Student: A lysine stands out in a loop near the C-terminus of our target, a DUF5615 domain-containing protein. What suits the surface around it?

Target sequence: MALAYYFDVHIPRAIKNGLLLKGIDVLTSQDDDTSLLSDFEILKRATEKNRVMVSFDDDLLSIAANLISKGDKFGGLIYAHPMRITIGKCVKDLELIALSLLPDEMKNQIIFLPLKSDV

Starting nanobody: QVQLVESGGGLVQAGGSLRLSCAASGLIESLQRMGWFRQAPGKEREFVAAIGRSGSTNYADSVKGRFTISRDNSKNTQYLQMNSLKPEDTAVYYCAAFERLSSLGGVSRFYWGQGTQVTVSS

Here is the predicted structure of the unmutated complex.
């Protein structure tokens, strides 16, 4: 099954729209009425929805890293620094991940964008 | 670090079959998944199929039931068996591989082969 994403409030709408045009399932905090939840609660919510969290937030990265170090489980995180990735690259990389990996392969994982490529 | 070499492309009549191969070489220990994308003239590159180290597979809806991906870990080679080929399967087929180095912030890479042409005539 292709991955489904959960976006925090900070991800630009253009990235969501680019993925939806490619048939990738994206739910945002705005769509889920979770814009006021803490970072930990949002990550837990994404996991409950069987979705991989996508975030530009360093605090979410820190929370995910702490969960991994404690052996606690979550549905996975894809992180990017917004100053180090373009909208187009972000859409392309998220599409590749969603089509290439299975949900079980993202559990308890962090992937950093941009992906490196030799071509 | 990783090189991918495709083979097995060619010309085939509609309804026919073809088997693509992709051999991986280099620092292959960290490859998580291998697979195939294809690009027809004037279209964007699209996903076809992927297979993980454990043998788990996923397919594009357009090829389900007709294409089968497999992996021989002893030869570091993946195969795409394409049956019941249609003219719309005509494309350059690219072998692809996803490398994950660490769950806590290692660099991840996506590797591409050079591509092999598949042409399905009516």

Tutor: These structures and binding outcomes are computed rather than measured, so treat them as plausible guesses. Numbering runs sequentially along each chain, and each round mutates the best binder so far, the parent.

Student: What does Arg100Ala + Phe110Gly do?

Tutor: In CDR3, Arg100 grazes target Gln109, while Phe110 rests on target Leu96 and shares a backbone hydrogen bond with that lysine, Lys116. The variant is predicted to bind worse. It has no reliable placement, perhaps because glycine removes hydrophobic contact and loosens the backbone.

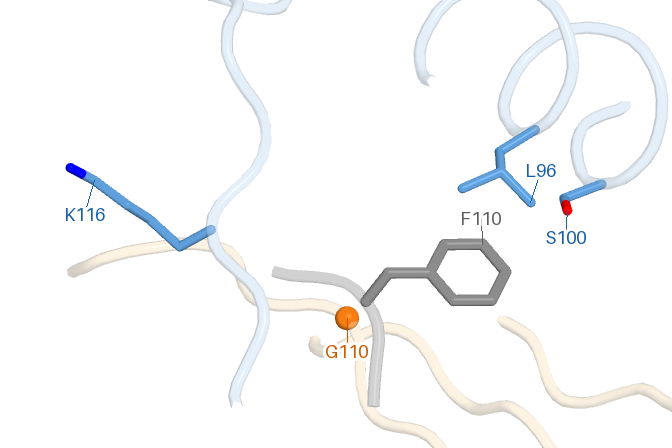
Phe110Gly is overlaid on the parent's pose near target Leu96 and Lys116, with the old side chain gray, the new residue orange and the target blue. Throughout, dashed lines are the polar contacts of just the one model drawn; the text counts only contacts that most of the models share.

Student: And Arg100Tyr + Ser103Val?

Tutor: Both old residues brush target Gln109, and Ser103 also skims target Ile68, Asn108 and Ile110. This pair comes out ahead in the prediction and becomes the parent. Tyr100 lies against target Leu101, Gln109 and Ile111 and hydrogen-bonds to Glu105's backbone. Val103 grazes target Phe112, whose backbone gains a hydrogen bond from binder Ser108. The ring probably suits this largely hydrophobic patch, though either mutation could contribute.

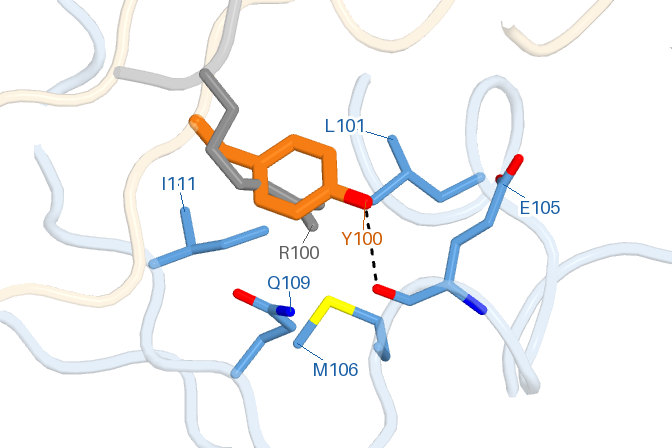
Arg100Tyr is shown with target Leu101, Glu105, Gln109 and Ile111.

Student: What about Ser56Gln + Ser108Arg + Tyr111Ile?

Tutor: Ser56, in CDR2, skims target Leu102 and Glu105. In CDR3, Ser108 bonds to the backbones of target Phe112 and Lys116, and Tyr111 contacts target Asp118. The variant is far inferior by the score, with no dependable pose. Arginine may be too bulky where serine approaches the target's backbone.

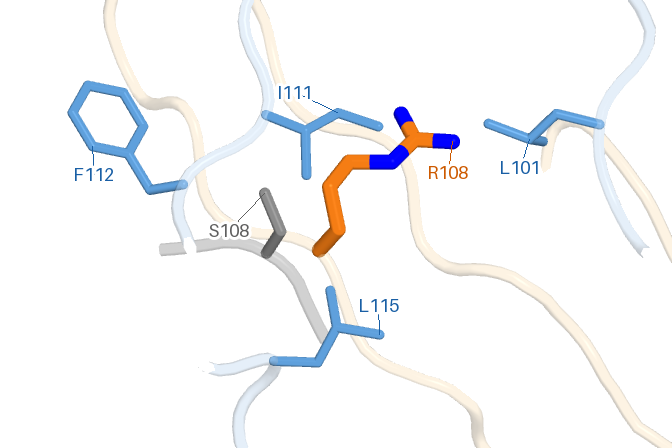
Ser108Arg appears beside target Ile111, Phe112 and Leu115.

Student: How does Arg109Tyr fare?

Tutor: Arg109, in CDR3, lies against target Lys116. The mutation is predicted to be helpful and is kept. Tyrosine retains that contact, and binder Ser108 now also nestles against target Phe112. A neutral ring plausibly lines the lysine's hydrocarbon stem without repelling its positive charge.

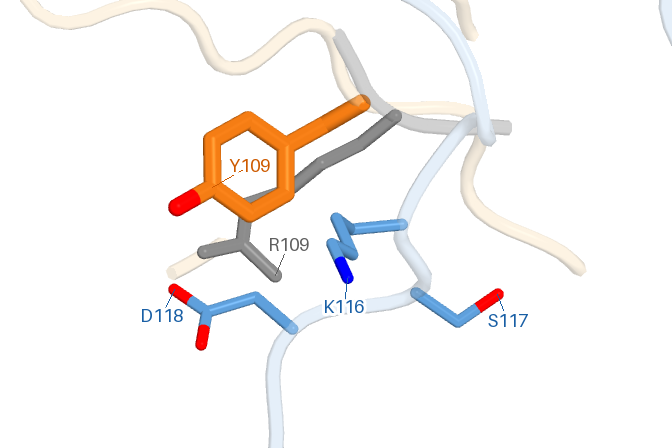
Arg109Tyr is drawn with target Lys116, Ser117 and Asp118.

Student: And Leu101Ser + Leu104Ser + Tyr109Lys?

Tutor: In the binder's CDR3, Leu101 grazes target Gln109, Leu104 has no lasting contact, and Tyr109 meets target Lys116. This set underperforms in silico. Ser101 brushes target Ile110 and Phe112, and Lys109 still meets Lys116, so charge repulsion is a likely cost. Binder Phe110 gains contact with target Ser100, but binder Phe98 and Ser108 lose their packing against target Ile97 and Phe112, respectively.

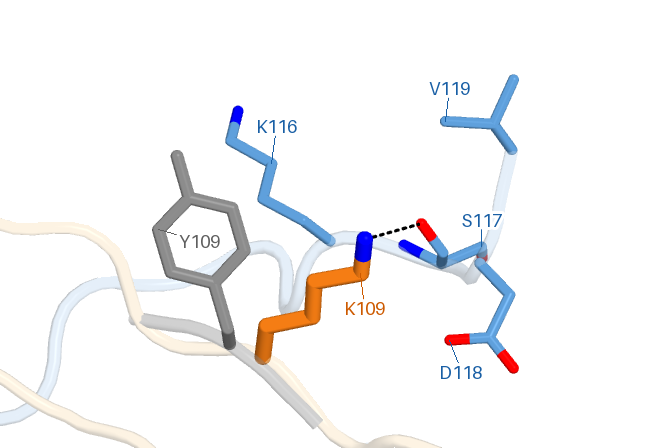
Tyr109Lys is shown near target Lys116 and Asp118.

Student: What happens with Leu31Ile + Leu101Gly + Leu104Ser?

Tutor: Of these binder leucines, only Leu101 reaches the target, lightly, at Gln109. The variant is predicted to bind better and becomes the parent. Gly101 makes a backbone hydrogen bond with target Ile110, Ser104 skims target Phe112, and Ile31 in CDR1 stays clear. Glycine's flexibility may let the loop approach the target's strand, although its effect isn't isolated.

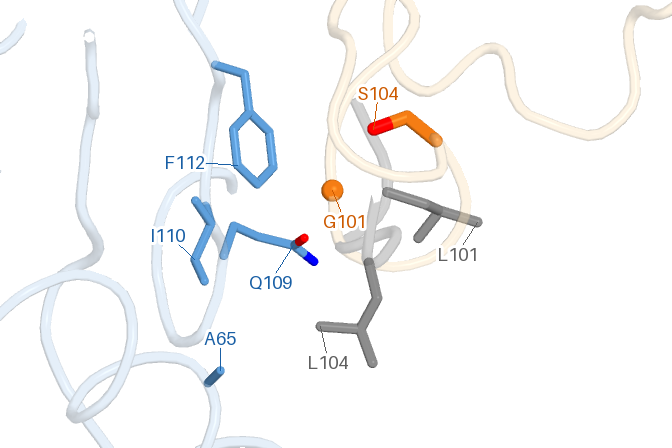
Leu101Gly + Leu104Ser appears with target Gln109, Ile110 and Phe112.

Student: What of Tyr100Trp + Gly106Asp + Phe110Tyr?

Tutor: Tyr100 holds its patch around target Ile111, Gly106 grazes target Phe112, and Phe110 covers target Leu96 and Leu115. The trio comes out far behind in the prediction. Trp100 loses the target Gln109 contact and Glu105 hydrogen bond, Asp106 presses against Phe112, and Tyr110 adds packing with target Lys116 and Ser117. The lost bond, or polar groups beside hydrophobic surfaces, could be responsible.

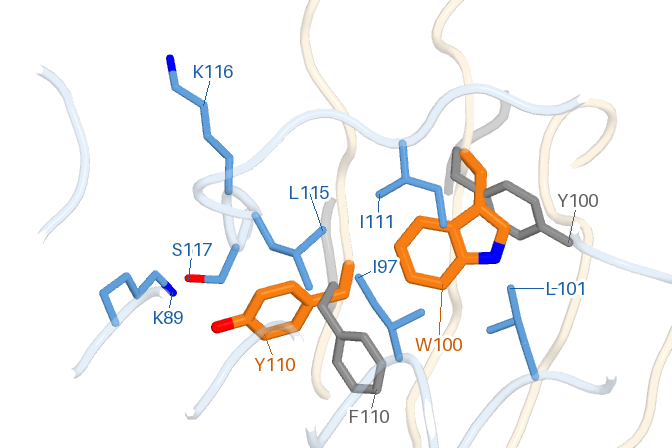
Phe110Tyr + Tyr100Trp is drawn with target Leu101, Ile111, Leu115 and Lys116.

Student: And Gly101Leu + Val107Pro?

Tutor: Gly101 bonds to target Ile110, and Val107 leans on target Lys116. Predicted binding is worse. Pro107 keeps its contact, but the Ile110 bond disappears, and binder Ser108 loses both its bond and its packing with target Phe112. Removing glycine and adding proline may each restrict the shape CDR3 needs.

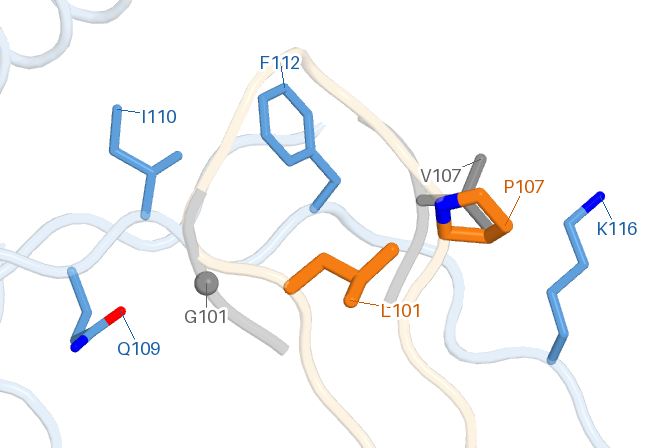
Gly101Leu + Val107Pro is shown beside target Ile110, Phe112 and Lys116.

Student: How about Gly101Tyr + Ser108Arg?

Tutor: Both old residues hydrogen-bond to the target's backbone, Gly101 at Ile110 and Ser108 at Phe112 and Lys116. This variant underperforms badly in silico and cannot be placed confidently. Both designs carrying Arg108 share that fate, suggesting crowding, though neither tests it alone.

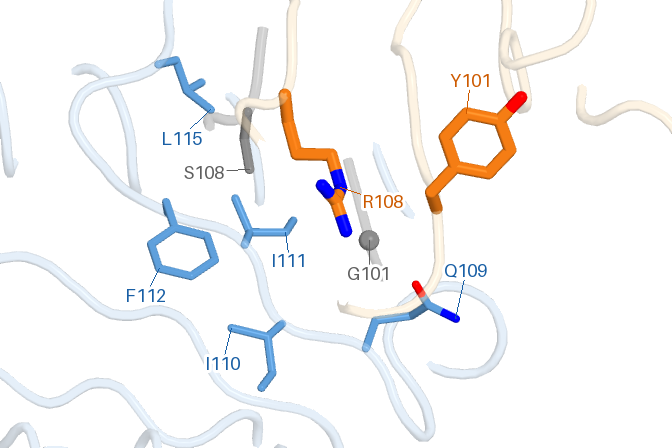
Ser108Arg + Gly101Tyr appears with target Ile110, Phe112 and Leu115.

Student: What does Tyr109Met + Phe110Arg do?

Tutor: Tyr109 flanks target Lys116, while Phe110 bonds to its backbone and covers target Leu96 and Leu115. The pair is predicted to bind much worse. No trustworthy pose emerges, possibly because burying arginine's charge against two leucines is costly.

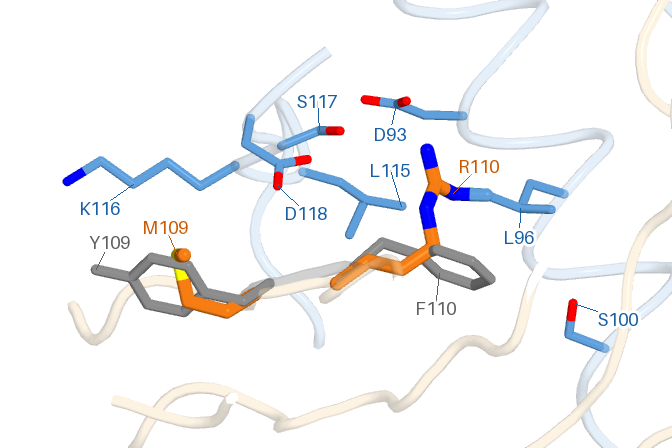
Phe110Arg + Tyr109Met is drawn near target Leu96, Leu115 and Lys116.

Student: And Ile28Thr + Gln32Asn + Glu99Val?

Tutor: The first two sit in CDR1 and the third in CDR3, none consistently touching the target. The result is superior by the score and carries forward. The new residues make no stable contact either, and binder Gly101 loses its bond to target Ile110, so the contacts don't explain the gain.

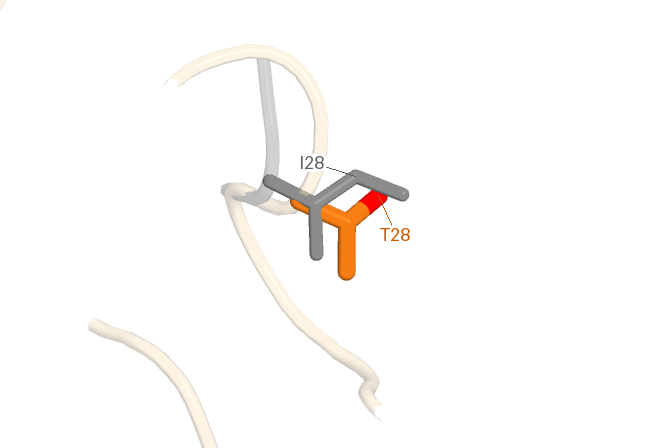
Ile28Thr is shown with no target residue close enough to draw.

Student: What about Ala50Gly + Gly52Leu + Val107Ile?

Tutor: In CDR2, Ala50 grazes target Ser100 and Gly52 grazes target Glu105, while Val107 meets target Lys116. The prediction is about level, so the parent stays. Gly50 loses touch, Leu52 rests on Glu105, and Ile107 keeps the lysine contact. Among other shifts, binder Arg33 loses its packing with Glu105 and binder Ser56 its hydrogen bond there, so gains and losses may cancel.

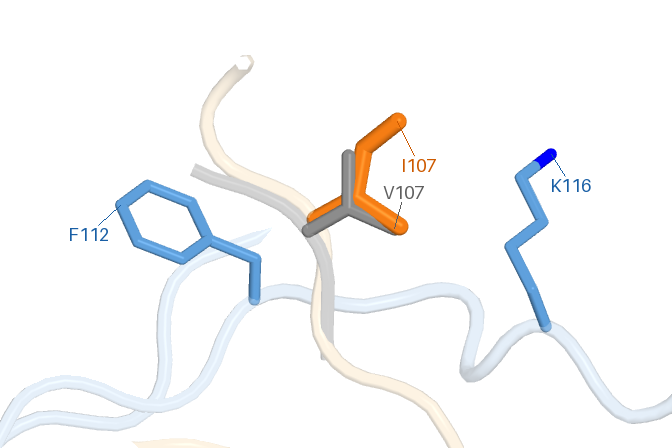
Val107Ile appears beside target Phe112 and Lys116.

Student: How does Gly106Met fare?

Tutor: Gly106, in CDR3, only skims target Phe112. The mutation is predicted to be harmless but no better, and isn't kept. Methionine settles against the ring, perhaps gaining only enough to pay for ordering its flexible side chain.

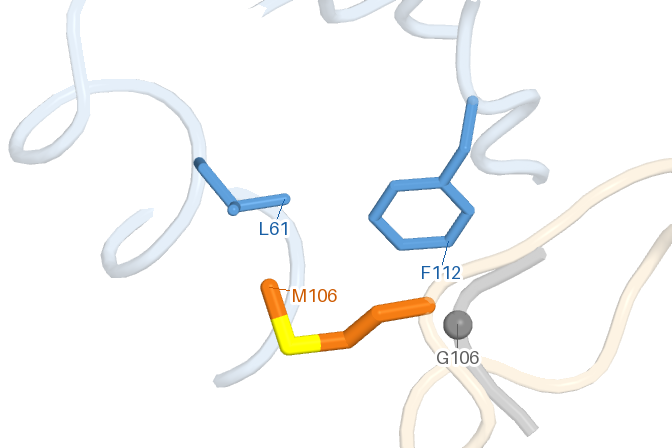
Gly106Met is drawn with target Leu61 and Phe112.

Student: And Gly105Ser + Phe110Val?

Tutor: Gly105 has no regular partner, while Phe110 covers target Leu96 and Leu115 and bonds to Lys116. The pair outperforms the parent in silico and replaces it. Val110 preserves all three interactions, and Ser105 stays free. Binder Arg33 and Phe47 gain packing with target Ser100, Arg33 also with Leu102, while binder Phe98 leaves target Ile97, Ile111 and Leu115. A smaller hydrophobic residue may let the interface resettle, though serine could contribute.

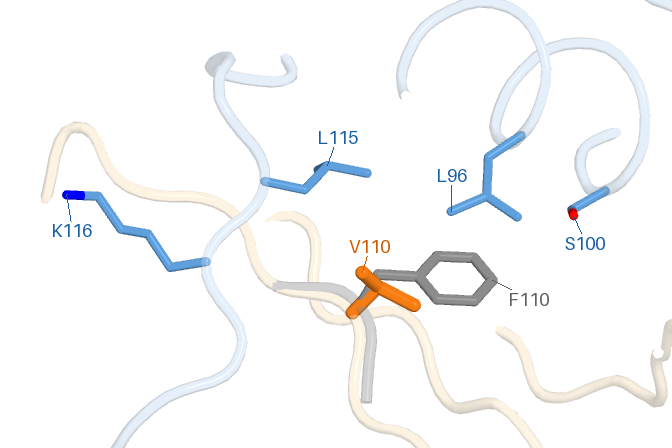
Phe110Val is shown with target Leu96, Leu115 and Lys116.

Student: What happens with Phe98Arg + Tyr100Leu + Val110Phe?

Tutor: In CDR3, Phe98 contacts target Leu96, Ser100 and Leu101, Tyr100 contacts target Leu101, Gln109 and Ile111, and Val110 covers target Leu96 and Leu115. The combination is predicted to be very harmful, leaving no convincing pose. Since earlier parents accommodate Phe110, the likelier cause is losing two rings and putting a charge against hydrophobic surface.

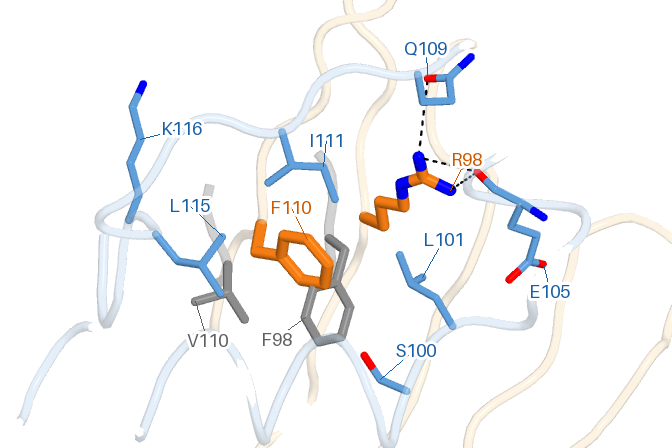
Val110Phe + Phe98Arg appears near target Ser100, Leu101, Ile111 and Leu115.

Student: Which design is best overall?

Tutor: The one from round fourteen, predicted to bind far better than the start. It carries Ile28Thr + Leu31Ile + Gln32Asn + Glu99Val + Arg100Tyr + Leu101Gly + Ser103Val + Leu104Ser + Gly105Ser + Arg109Tyr + Phe110Val.

Final sequence: QVQLVESGGGLVQAGGSLRLSCAASGLTESINRMGWFRQAPGKEREFVAAIGRSGSTNYADSVKGRFTISRDNSKNTQYLQMNSLKPEDTAVYYCAAFVYGSVSSGVSYVYWGQGTQVTVSS

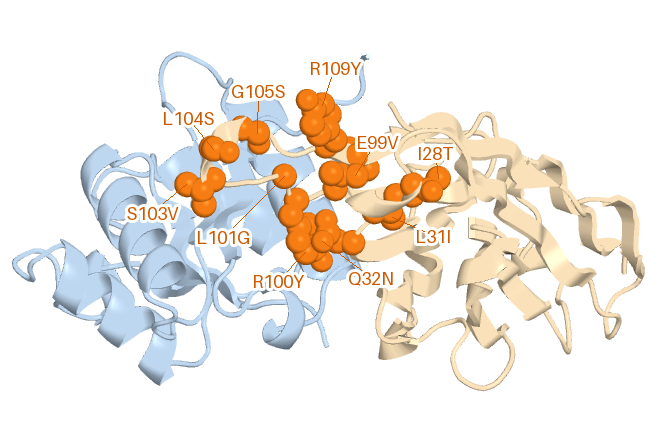
The whole final complex shows the target in pale blue and the binder in pale orange, with side chains that differ from the start as orange spheres.

Student: So what does this target want from a binder?

Tutor: The predictions favor a CDR3 that combines hydrophobic packing with backbone hydrogen bonds. Binder Phe98 and Tyr100 lay rings across target Leu96, Leu101 and Ile111, while valine or phenylalanine at binder position 110 covers target Leu96 and Leu115. Binder Ser108 and Val110 hold the backbone of target Lys116, with neutral Tyr109 alongside, the only gain traced to a single mutation. Small residues appear preferred at binder positions 101 and 108.

Outside CDR3, the modelled interface keeps salt bridges from binder Arg33 and Glu44 to target Glu105 and Lys22, respectively, and framework aromatics against target Leu96 and Leu99, though no round tests these.

The predictions lean against positive charge at binder positions 98, 108, 109 and 110, against glycine or tyrosine at 110, and against replacing Tyr100 or stiffening the loop. Most of those warnings rest on combined mutations, so they remain inferences.